# Minibinder design against a PqqD family protein

The target is a PqqD family protein from Microbacterium sp.

Target sequence: MKPSPGVAWVMHDDAAYLARLPQGPVIVLEGAAGLIWEELVATDDVTGLTERVRARLHDAPVDLSEQIDAFTAELLAAGWLARTDSSAS

Starting binder: PPPRTREEFRRDPRAGLRWLREAIAEGAVEVSIDAPDFGVIVYFDPRTDLYYLLIYRREDGERMIRAFAVIEMDEDGNTSVLFYDVEPVPLN

Computed backbone of the complex, before any changes:
Amino acid sequence: MKPSPGVAWVMHDDAAYLARLPQGPVIVLEGAAGLIWEELVATDDVTGLTERVRARLHDAPVDLSEQIDAFTAELLAAGWLARTDSSAS
Amino acid sequence: PPPRTREEFRRDPRAGLRWLREAIAEGAVEVSIDAPDFGVIVYFDPRTDLYYLLIYRREDGERMIRAFAVIEMDEDGNTSVLFYDVEPVPLN
């Protein structure tokens, strides 16, 4: 996955600050949400994503994979996250 | 004065921060988030096509810059952080 066109982000104090350029809005993804974002945009391959996030959480829930899927869908629907088309063939 | 080119930016990446602090003090820049305990400012400089992102926290009634980033965006909308600094300084 990658940030949608025009979306910039930084990590600060374990939160992801996402901004739509040039005018905003800005949102803050705290806690697990920030970690999920960082892992989602780090690679196009979702293999092992849940376990990479789990390794960074102190008390990861049993249903972490389902929560990641739901949150990813929210980011896509809200236009913060975009799919990479590298798998289209 | 703020850098007018990317070469000037490379020589002094913090020049944009100094200018932006003055612009905020003069009321020329609007705050993107202003929450009770923190805020975020995003500003676009059309002279250099650079974006500035500031994160501040409120400490004893004073806004304190906690993070400063300089960002570029290419023609496809891909963004990159060119500079990032977390040194705490007063905003005003």

All structures and binding outcomes described here are computed predictions, not measurements.

## V40I, I55L and R66F

In the starting binder, the first baseline, Val40 contacts target Tyr17 and Val26, Ile55 contacts target His12 and Tyr17, and Arg66 grazes that histidine. With all three substitutions, the design is inferior by the score. Binder Phe66 meets both target rings, but binder Leu55 trades target His12 for Val10, and binder Ala67 also loses the histidine. Crowding may be responsible.

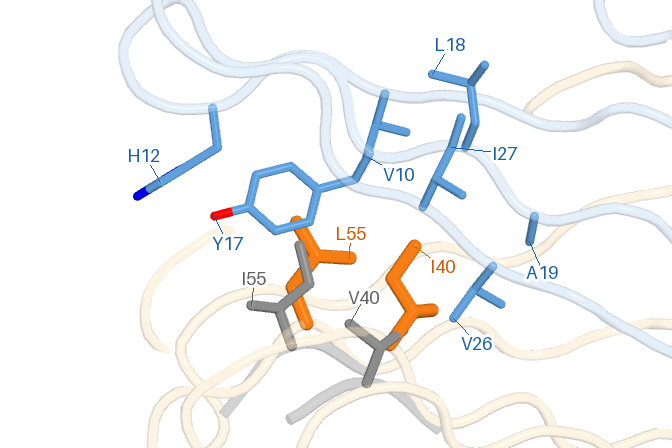
V40I and I55L near target His12, Tyr17 and Val26, with old side chains gray, new ones orange and target residues blue. Each close-up shows one of several predicted models, with close polar atoms joined by dashes; the text follows the consensus of the predictions, so the two can differ.

## I55A, A67E and D76E

Binder Ile55 and Ala67 both rest against target His12, while binder Asp76 skims target Pro5. The score rates this design far inferior, and no reliable bound arrangement emerges. Removing hydrophobic bulk while adding a nearby charge plausibly disrupts the histidine's surroundings.

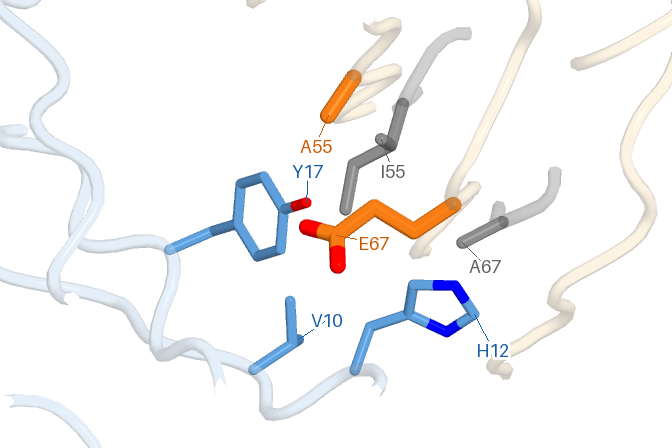
I55A and A67E beside target Val10, His12 and Tyr17.

## I55R

Binder Ile55, lying against target His12 and Tyr17, now changes alone. The result is far inferior by the score. Again the binder cannot be placed with confidence, suggesting that a long, charged side chain cannot replace compact hydrophobic packing against these rings.

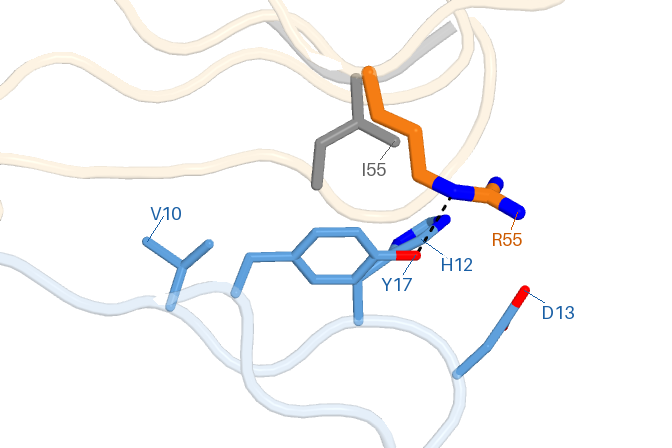
I55R with target Val10, His12, Asp13 and Tyr17.

## R66L, M73V and G77V

Binder Arg66 brushes target His12, binder Met73 contacts target Gly6 and Leu21, and binder Gly77 shares a backbone hydrogen bond with target Gly6. This combination is inferior by the score. Binder Leu66 reaches the histidine, but neither new valine holds a contact, and the binder shifts. Branched valine may be unable to match methionine's reach or glycine's backbone geometry.

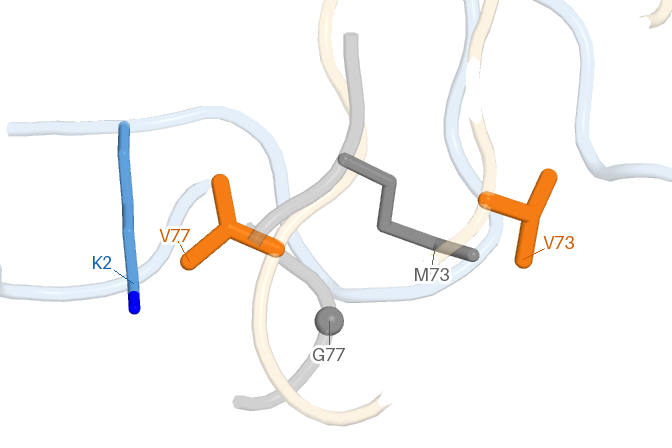
G77V and M73V with target Lys2, the old binder superimposed on the new pose.

## F44M

Binder Phe44 only just reaches target Pro22. By the score, methionine is about level with the baseline and is not kept. It makes no lasting target contact, consistent with a peripheral position.

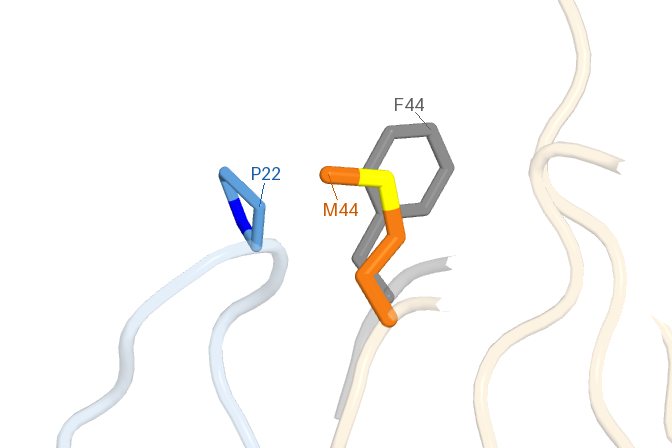
F44M near target Pro22.

## E30I

Binder Glu30, on the first strand, has no stable contact with the target. The substitution is superior by the score and enters the baseline. Binder Ile30 meets target Gln23 and binder Val31 gains target Gly24, although binder Tyr84 loses its hydrogen bond to the backbone of target Met11. A nonpolar side chain may help this strand settle against the target loop.

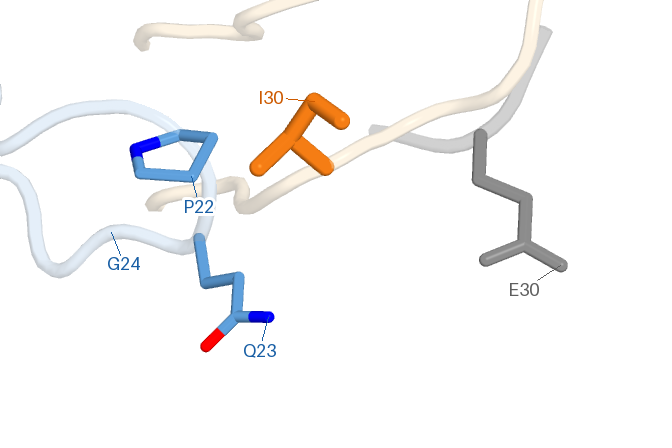
E30I by target Pro22, Gln23 and Gly24, the old binder superimposed on the new pose.

## I30V, V40G and D76N

Binder Ile30 contacts target Gln23, binder Val40 bridges target Tyr17 and Val26, and binder Asp76 grazes target Pro5. The design scores as inferior to the new baseline. Binder Val30 loses its contact, and target Val26 loses binder Ile33 while scarcely meeting binder Gly40. Glycine probably leaves a cavity and loosens the strand, though its effect is not isolated.

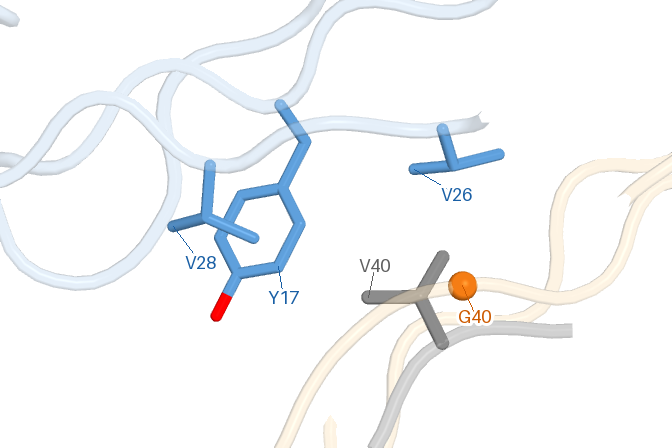
V40G among target Tyr17, Val26 and Val28.

## I55V

This substitution removes one carbon from binder Ile55, which spans target His12 and Tyr17. By the score, the design is far inferior. Valine keeps only the tyrosine, and contacts rearrange as far away as target Pro22 and Gln23. The position seems to need enough length to reach both rings.

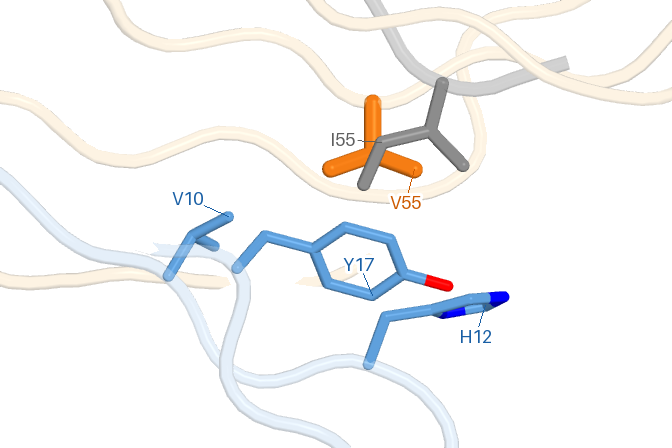
I55V facing target Val10, His12 and Tyr17.

## V31A, S32E and V81I

Binder Val31 contacts target Gly24 and Val26, binder Ser32 has no steady partner, and binder Val81 skims target Ala8, Trp9 and Val10. Superior by the score, this design becomes the baseline.

Binder Ala31 sits against target Pro25 and Val26, binder Glu32 grazes that valine, and binder Ile81 presses on target Ala8. Binder Ile33 and Val42 gain target Ile27 and Val26 respectively, while binder Ile30 eases away from target Gln23. The first strand may fit more closely, but no single substitution can take the credit.

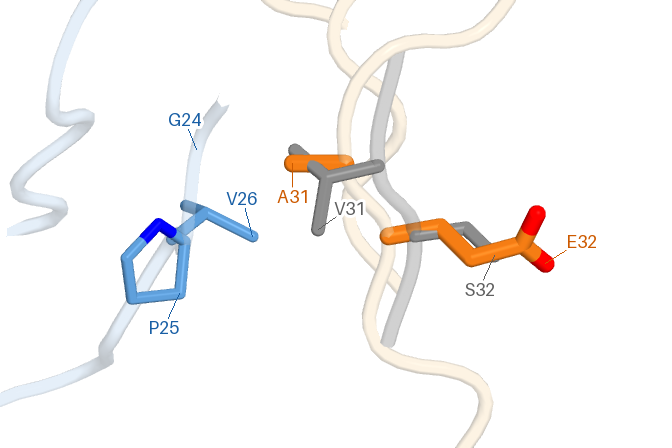
V31A and S32E alongside target Gly24, Pro25 and Val26.

## E32V, F83R and D85V

Binder Glu32 brushes target Val26, binder Phe83 covers target Val10 and His12, and binder Asp85 hydrogen-bonds to that histidine. The score is essentially unchanged, so the baseline stays. Neither Arg83 nor Val85 of the binder holds onto the target. New packing by binder Met73 and Thr79 may compensate.

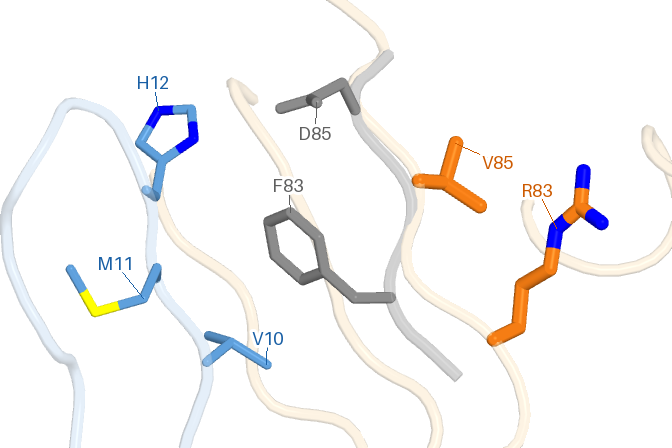
F83R and D85V near target Val10, Met11 and His12.

## I71F

Binder Ile71 rests on target Ala8. Phenylalanine proves comparable by the score and is not carried forward. Its ring adds target Trp9, but binder Ile81 loses target Ala8 and binder Val40 loses target Val26, among other shifts. The added bulk appears to redistribute packing without a net gain.

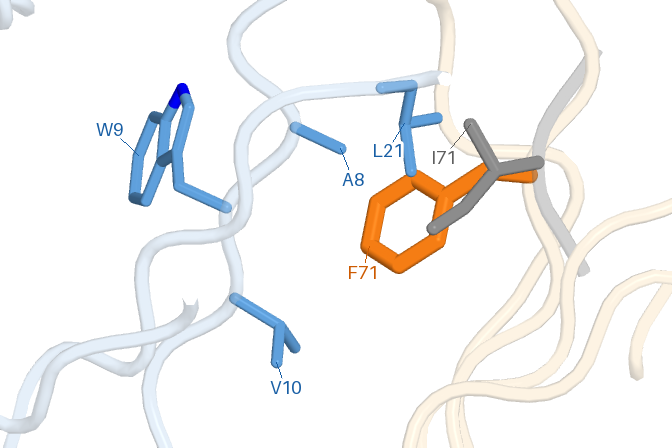
I71F with target Ala8, Trp9, Val10 and Leu21.

## A69V

Binder Ala69 lies just within reach of target Val10. The valine design is inferior by the score. It packs against that residue, but binder Val42, Met73 and Thr79 lose or exchange partners. A larger side chain here may prop the surfaces apart.

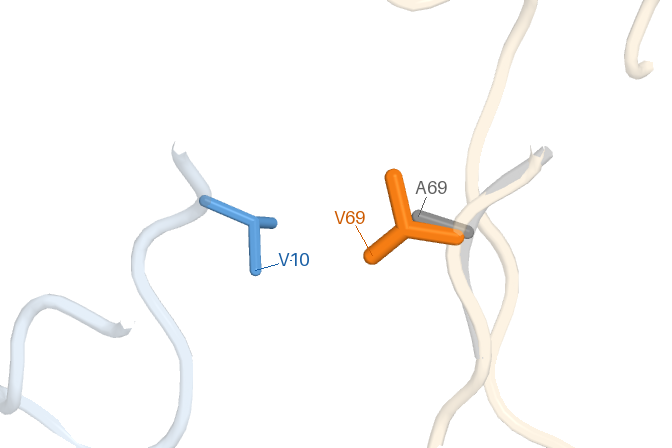
A69V opposite target Val10.

## F44H

Binder Phe44 has no persistent target contact in this baseline. Histidine leaves the score about the same and is not adopted. It also stays clear of the target, which probably explains the tolerance.

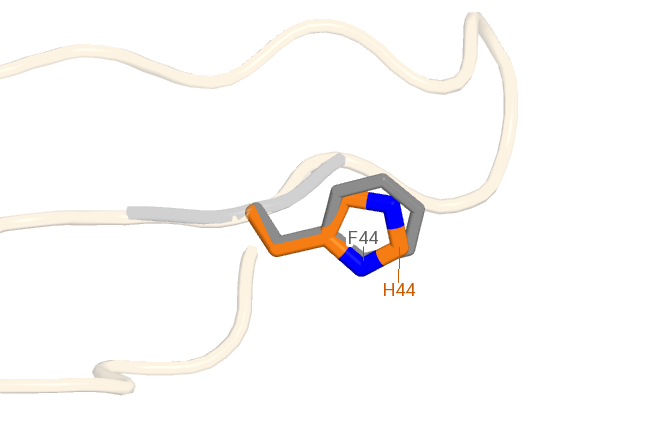
F44H, with no target residue near enough to show.

## E32S, Y51I and D76T

Binder Tyr51 lies across target Leu21 and Pro22, while binder Glu32 and Asp76 graze target Val26 and Pro5 respectively. The score marks this design as inferior. Binder Ile51 keeps the leucine but loses the proline, and the other two positions retain their light contacts. Aromatic rings stack well on proline, so that loss is a plausible, though unisolated, cause.

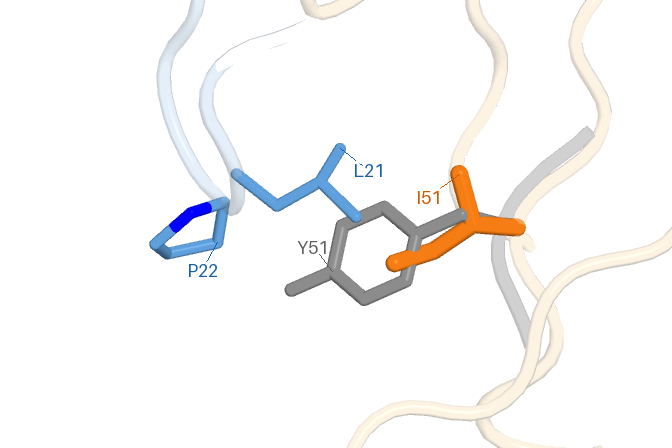
Y51I beside target Leu21 and Pro22.

## I30V, E32D and I81V

Binder Ile30 skims target Leu21 through Gly24, binder Glu32 brushes target Val26, and binder Ile81 contacts target Ala8. Shortening all three gives a similar score, and the baseline stands. Each new residue touches the target only lightly, suggesting that the extra length contributes little here.

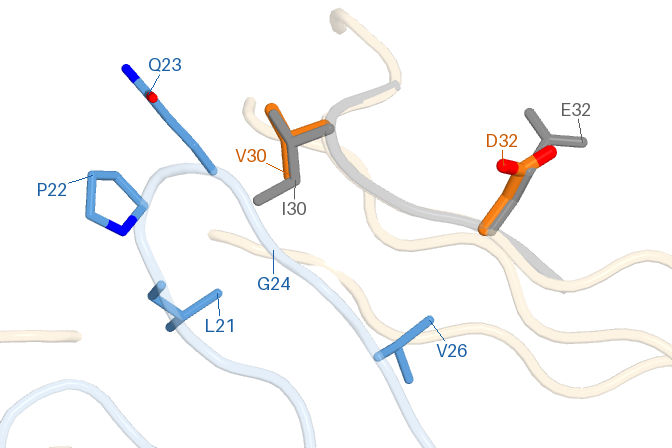
I30V and E32D near target Leu21 through Gly24 and Val26.

## I55L

Binder Ile55 still contacts target His12 and Tyr17. Leucine alone is on a par by the score, and isoleucine is retained. Leucine reaches both rings this time, unlike in the earlier triple substitution, supporting the idea that hydrophobic reach matters more than branching.

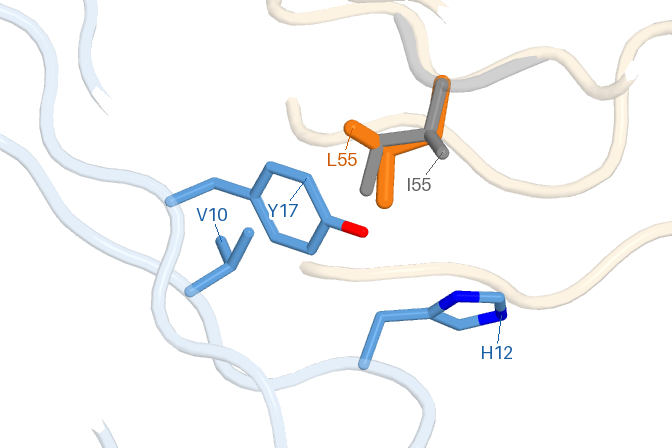
I55L against target Val10, His12 and Tyr17.

## I30V

Binder Ile30 makes only glancing contact with target Leu21 through Gly24. The score finds valine roughly equivalent, and the baseline is unchanged. Valine still brushes target Pro22 through Gly24, which may be enough, although binder Val42 loses target Val26.

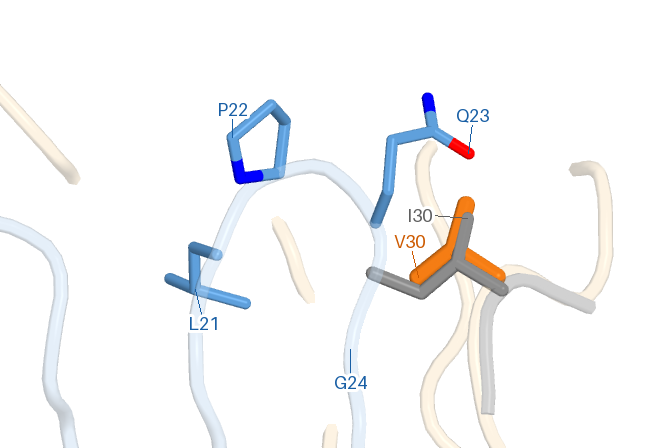
I30V by target Leu21, Pro22, Gln23 and Gly24.

## The final design: E30I, V31A, S32E and V81I

The best design carries these four substitutions. It is superior to the start by the score, and its interface is confidently predicted.

Final binder: PPPRTREEFRRDPRAGLRWLREAIAEGAVIAEIDAPDFGVIVYFDPRTDLYYLLIYRREDGERMIRAFAVIEMDEDGNTSILFYDVEPVPLN

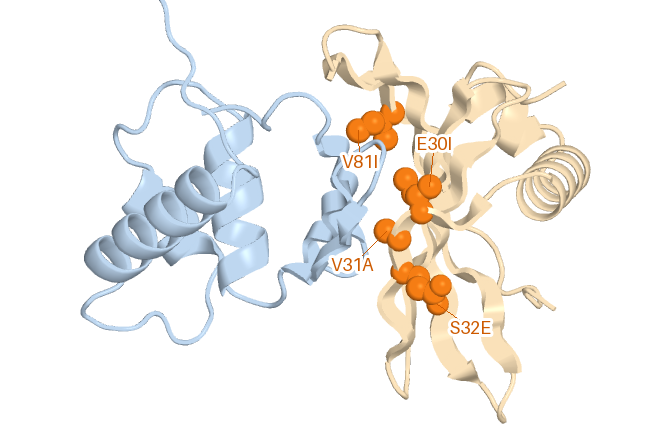
The final complex, with the target pale blue, the binder pale orange and side chains that differ from the start as orange spheres.

## What this target wants

The predictions favor a largely hydrophobic sheet fitted closely to the target's strands. The clearest preference is isoleucine or leucine at binder position 55, reaching target His12 and Tyr17. Valine or arginine there carries a large predicted penalty.

Around target Tyr17 and Pro25 through Val28, the favored binder surface combines small Ala31 with nonpolar Ile33, Phe38, Val40 and Val42. Binder position 30 does better with isoleucine than glutamate, and valine serves in the final background. Binder Tyr51 covers target Leu21 and Pro22, binder Met73 and Gly77 hold target Gly6, and binder Ile71, Thr79 and Ile81 surround target Ala8.

The predictions argue for keeping binder Ala69 small. They also caution against changing binder Val40, Tyr51, Ala67, Met73 or Gly77, though that evidence comes only from combined substitutions. Binder positions 32, 44, 71, 83 and 85 appear more forgiving. Above all, they disfavor lost reach or added charge against target His12 and Tyr17 at binder position 55.